Q: The target is a GNAT family N-acetyltransferase from Pseudomonadota.

Target sequence: MGFEPGAAFENLSHPGLHSLSRSGAHADAPLYDRYHGKNPDRAIAVTVVRSMEDMMRVIAIRSAVYIGEQECPYLEEFDGNDFSSTHLLGYIGNEPAGCLRIRYFADFAKIGRLAVRKEFRKQRISPQLVEAAIELCHAKGYQRIYGHAQKRLVKFWSQFGFSTFEGGQELVFSDFDYVEMQMNTERRPNAISIGVDPYLIIRPEGQWHRPGILDKSRTRPVTRPSIQRGAA

Starting minibinder: SIERKLRSIEYEGETYDVEYYITASDDDDDSTRYDIADKETGELLFFKLTKEKLFKVLSEADGLSEEEIEEIIEEAEEEEEEN

A: All structures and outcomes here come from computation, and no affinity is measured.

Q: What do the binder substitutions p.Tyr34Trp and p.Phe47Tyr do?

A: The design ranks far lower, with no reliable docking. Tyr34, in strand 3, only grazes target Arg124, whereas loop residue Phe47 nestles against target Pro127, Phe156, Gln159 and Phe160. A hydroxyl may suit that largely nonpolar patch poorly, though tryptophan's bulk could also be responsible.

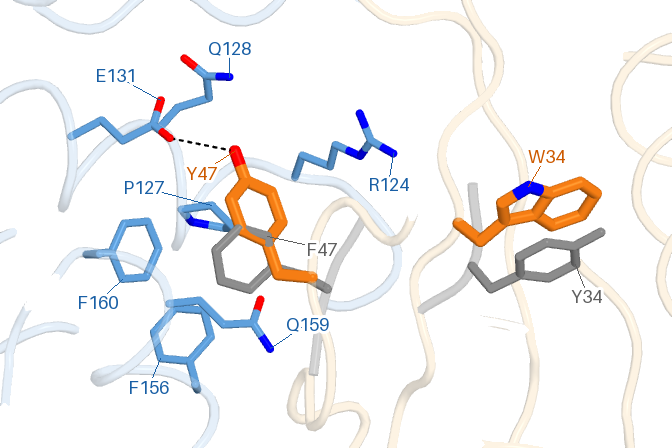
p.Phe47Tyr and p.Tyr34Trp near target Arg124, Pro127 and Phe156, with old side chains gray, new ones orange and target residues blue. Here and below, any dashes link polar atoms that lie close in one sampled model; the text counts only contacts that most of the models share.

Q: And p.Gly42Asp with p.Leu44Phe, both in that loop?

A: Predicted affinity rises, making this the baseline. Where glycine merely brushes target Arg121, Asp42 rests against it and forms a salt bridge with target Lys118. Phe44 keeps leucine's contacts with target Pro127 and Phe156 and adds Lys122 and Arg124. Either substitution could supply the gain.

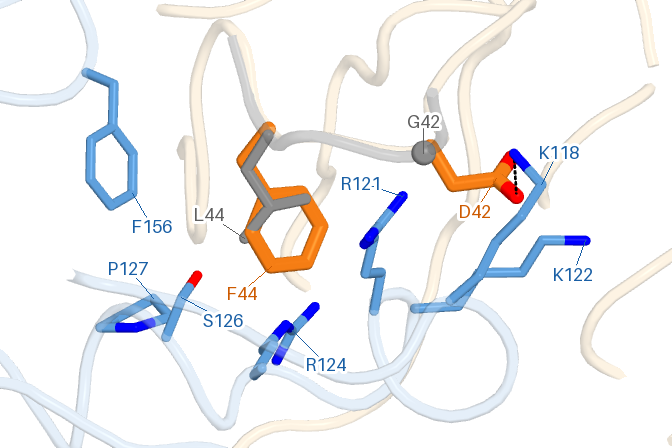
p.Gly42Asp and p.Leu44Phe beside target Lys118, Arg121 and Phe156.

Q: Next, p.Tyr11Val in strand 1 and p.Glu43Trp in the loop?

A: This pair underperforms badly in silico. Position 11 trades target Thr164, Glu170 and Val179 for Lys151 and Val154. Trp43 reaches target Leu114, Leu153 and Phe156 but gives up glutamate's salt bridge to Arg152. Binder Glu40 and Thr41 also lose backbone hydrogen bonds, suggesting a disturbed loop.

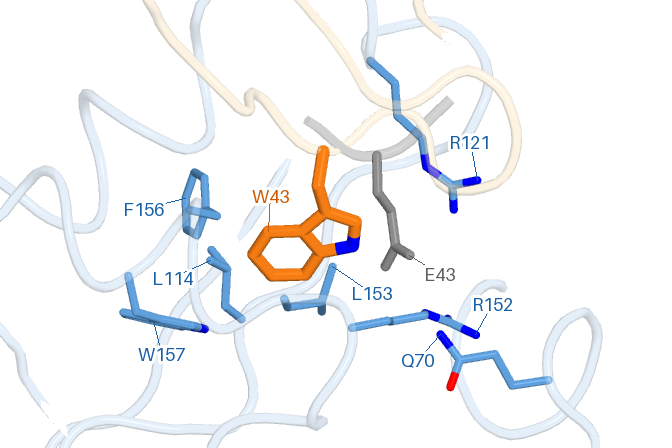
p.Glu43Trp among target Leu114, Arg152, Leu153 and Phe156.

Q: What about p.Tyr16Ala in strand 2 and p.Asp35Thr in strand 3?

A: By the model, binding is far less likely, and no dependable complex emerges. The substitutions remove a ring lying against target Lys151 and Arg152 and a salt bridge to target Arg124. Either loss may matter.

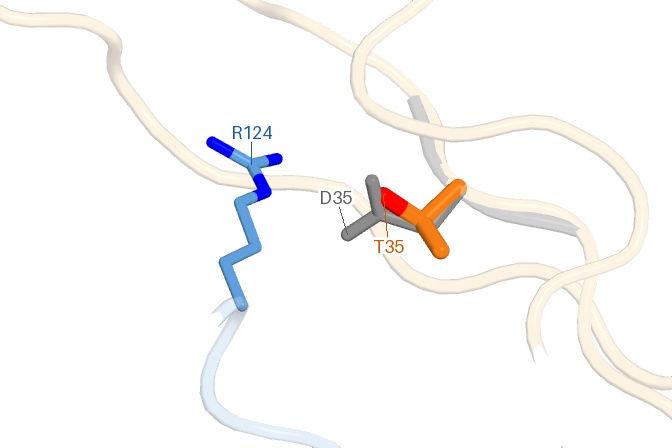
p.Asp35Thr near target Arg124, overlaid on the earlier design's pose.

Q: How do p.Tyr21Trp in strand 2 and p.Leu45Val in the loop fare?

A: Predicted affinity falls sharply. Trp21 touches target Lys122 as tyrosine does. Val45 lacks Leu45's backbone hydrogen bond to target Phe156 and only skims Gln159. The loop may have shifted, but this step cannot show which substitution is responsible.

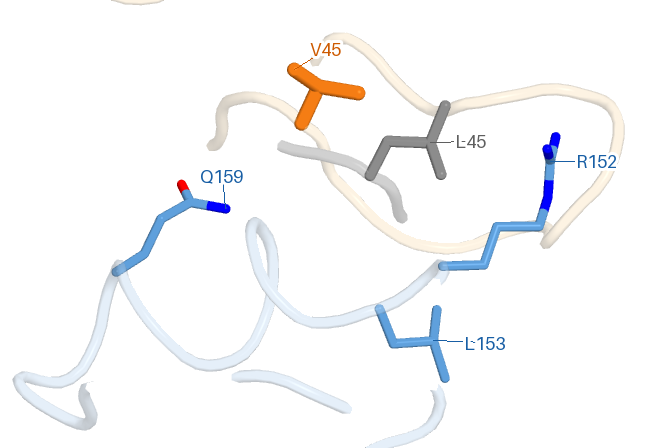
p.Leu45Val near target Arg152, Leu153 and Gln159.

Q: And the loop substitutions p.Glu40Asn and p.Phe47Gln?

A: The variant ranks much lower, and its placement is uncertain. In the baseline, Glu40 makes a backbone hydrogen bond with target Lys118, which asparagine could in principle keep. Putting polar glutamine on the target's Phe156 and Phe160 patch seems the likelier cost.

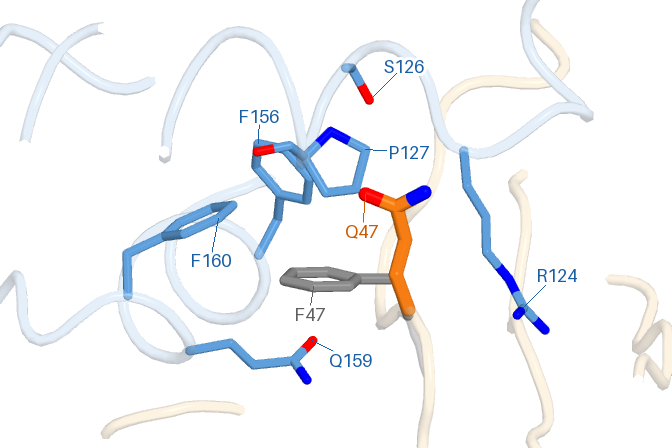
p.Phe47Gln by target Pro127, Phe156 and Phe160, overlaid on the earlier design's pose.

Q: What happens with p.Glu43Lys and p.Phe47Leu?

A: The model finds binding much less likely and settles on no trustworthy arrangement. Lys43 replaces an acid paired with target Arg152, inviting repulsion. Leu47 stays hydrophobic but lacks the flat ring that meets the target's phenylalanines. Both could contribute.

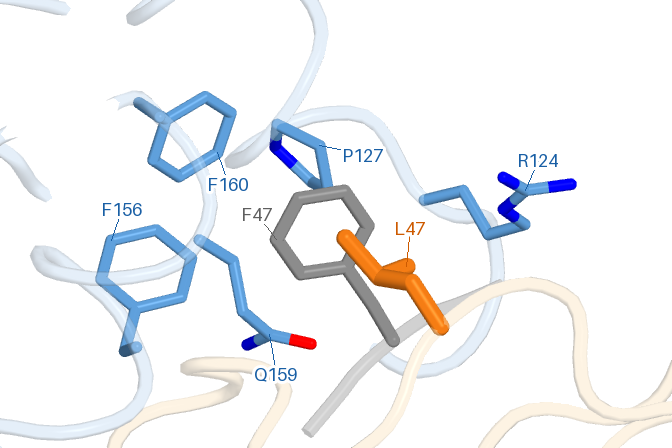
p.Phe47Leu near target Pro127, Phe156 and Phe160.

Q: How about p.Tyr11Asp with p.Asp42Glu?

A: The ranking hardly moves, so the baseline stays. Asp11 has no lasting target contact, while Glu42 still touches target Lys118 and Arg121 without the salt bridge. Neither Tyr11's ring nor that bridge appears essential.

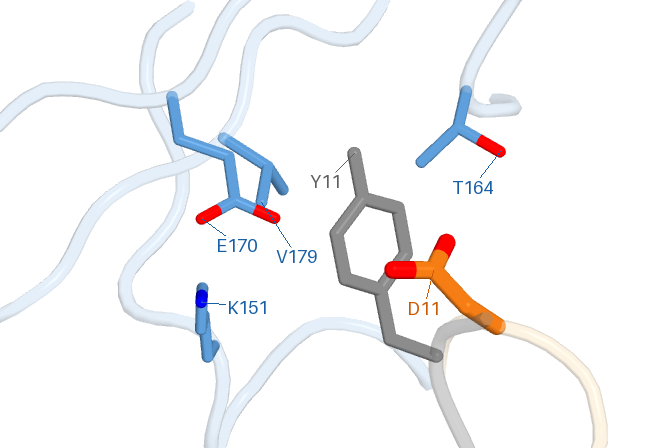
p.Tyr11Asp near target Thr164, Glu170 and Val179.

Q: And p.Ser8Thr in strand 1 with p.Phe44Leu?

A: Predicted affinity is about level, and neither is kept. Thr8 reaches target Arg152, where serine has no steady contact. Leu44 retains target Pro127 and Phe156 but loses Lys122 and Arg124. Either the effects offset each other or leucine suffices.

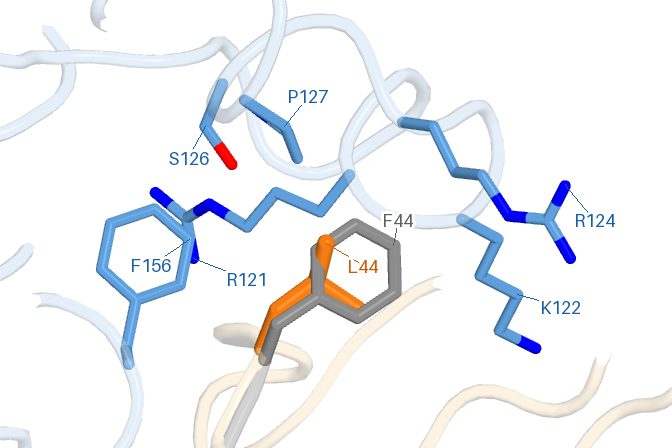
p.Phe44Leu among target Lys122, Arg124, Pro127 and Phe156.

Q: What follows from p.Ser25Gln in strand 2 and p.Phe46Tyr in the loop?

A: The design outperforms the baseline in silico and replaces it. Ser25 hydrogen-bonds to target Arg124; the longer Gln25 lies along that residue, makes a backbone hydrogen bond with it and also bonds to the target's Lys122 backbone. Tyr46 meets target Lys155 as phenylalanine does. The contacts point toward Gln25, though it is not tested alone.

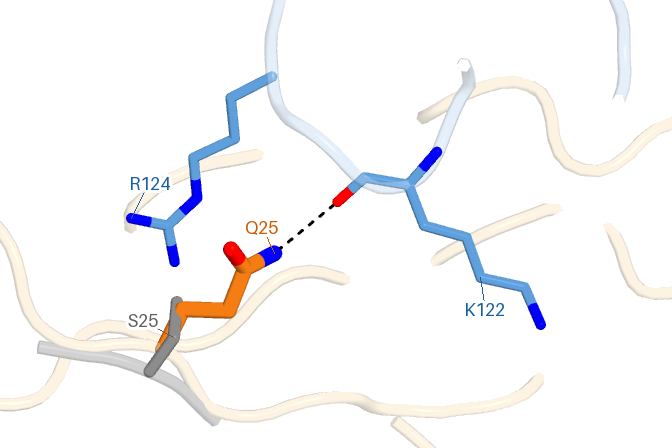
p.Ser25Gln beside target Lys122 and Arg124.

Q: Next, p.Ile9Tyr in strand 1 with p.Leu45Val?

A: This ranks higher and becomes the baseline. Ile9 has no persistent target contact, but Tyr9 lays its ring against target Lys151, Val154 and Val179 and hydrogen-bonds to Glu170. Binder Ser8 also engages target Lys151 and Arg152. Val45 keeps the backbone bond to target Phe156 here, so its earlier setback may reflect Trp21 or the different background.

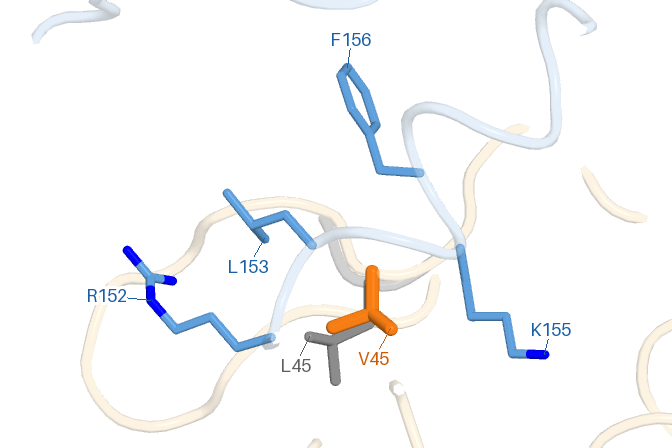
p.Leu45Val beside target Lys155 and Phe156.

Q: What of p.Arg33Ser in strand 3 and p.Glu43Met?

A: Predicted affinity falls. Ser33 preserves the backbone hydrogen bond to target Arg124 and adds side-chain bonding. Met43 keeps target Leu153 and gains Phe156 but forfeits the Arg152 salt bridge, while binder Ser8 and Tyr9 lose hydrogen bonds. Nonpolar contact seems a poor trade for this acid.

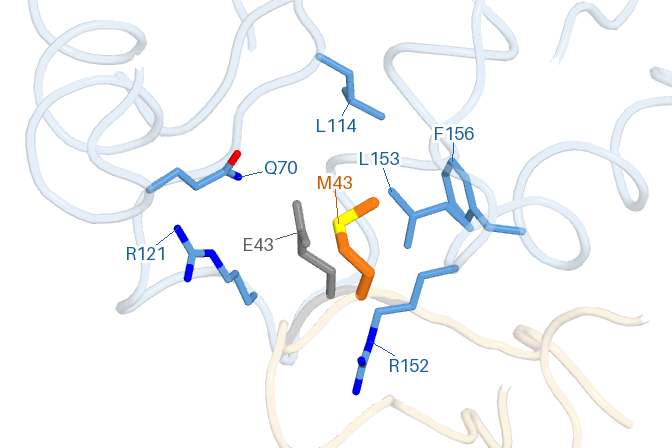
p.Glu43Met near target Arg152, Leu153 and Phe156.

Q: And p.Glu40Arg with p.Phe44Gly?

A: Binding becomes far less likely by the model, which cannot place the binder with confidence. Arg40 puts positive charge where Glu40 bonds to target Lys118. Gly44 removes the side chain covering target Pro127 and Phe156 and may loosen the loop. Either could explain the drop.

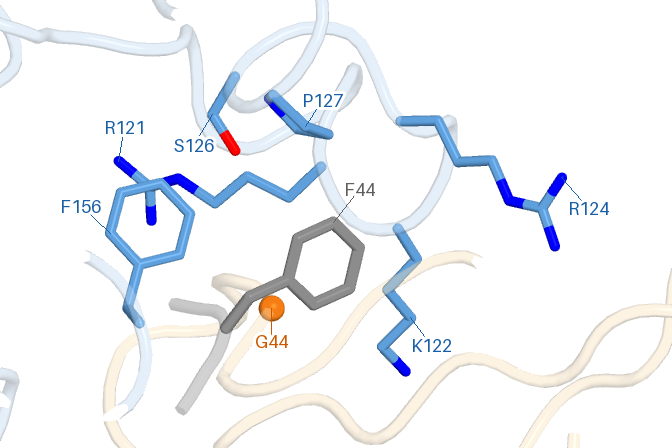
p.Phe44Gly near target Arg124, Pro127 and Phe156.

Q: How do p.Glu14Asp in strand 2 and p.Phe44Tyr compare?

A: They perform much like the baseline in silico, and it stands. Asp14, like glutamate, pairs with target Lys151 while sitting near the similarly charged Glu170. Tyr44 keeps the ring contacts and adds hydrogen bonds to the target backbone at Gln123 and Arg124. Binder Asp30 loses its salt bridge to target Lys38, perhaps cancelling any gain.

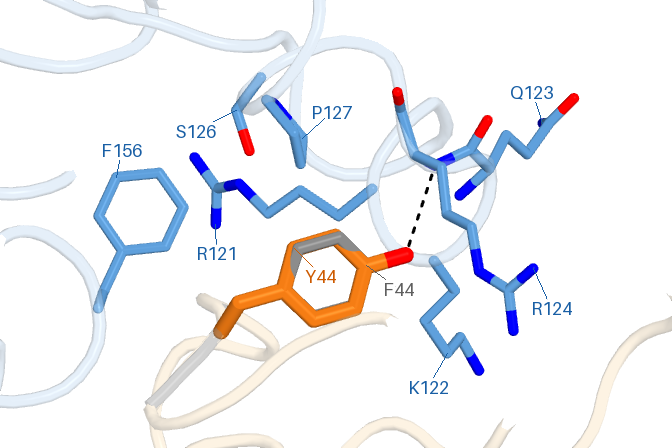
p.Phe44Tyr beside target Gln123, Arg124 and Phe156.

Q: What about p.Asp35Asn and p.Phe47Asn?

A: The design ranks far lower, without a credible bound structure. Asn35 lacks the charge that pairs with target Arg124, and small, polar Asn47 is unlikely to cover the target's Phe156 and Phe160. Their effects cannot be separated.

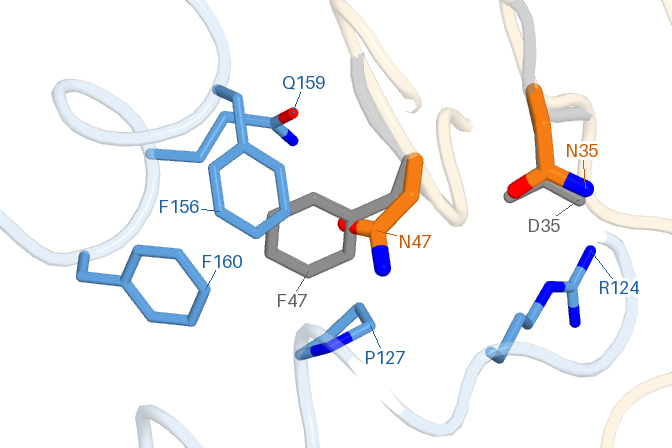
p.Asp35Asn and p.Phe47Asn near target Arg124, Phe156 and Phe160, overlaid on the earlier design's pose.

Q: Which design is best overall?

A: The one carrying p.Ile9Tyr, p.Ser25Gln, p.Gly42Asp, p.Leu44Phe, p.Leu45Val and p.Phe46Tyr. It ranks far above the start, with a confidently predicted interface.

Its sequence: SIERKLRSYEYEGETYDVEYYITAQDDDDDSTRYDIADKETDEFVYFKLTKEKLFKVLSEADGLSEEEIEEIIEEAEEEEEEN

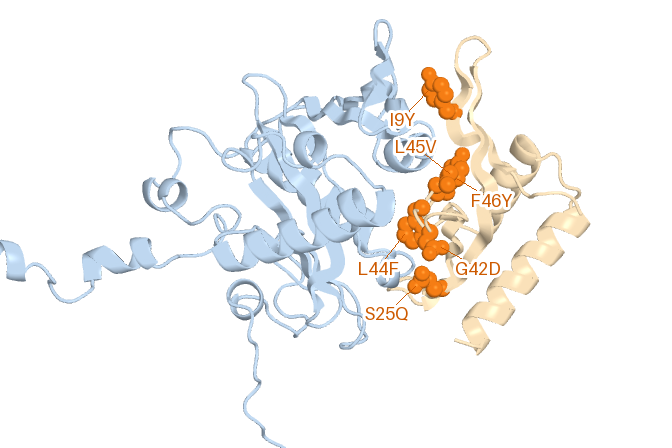
The final complex, with the target pale blue, the binder pale orange and side chains that differ from the start as orange spheres.

Q: What does this target want from a binder?

A: The predictions favor a hydrophobic loop against target Pro127, Phe156 and Phe160, with phenylalanine at binder position 47 and phenylalanine, tyrosine or leucine at 44. Around it, they favor acids facing the target's basic residues: Asp35 for Arg124, Asp38 and Glu43 for Arg152, and aspartate or glutamate at 42 near Lys118. On the binder's strands, Tyr9 and Tyr16 suit the surface around target Lys151, and Gln25 suits target Lys122 and Arg124.

They disfavor replacing binder Phe47, removing the acid at 35 or 43, and stripping position 44 to glycine. Because every substitution comes with a partner, these single-position preferences remain inferences.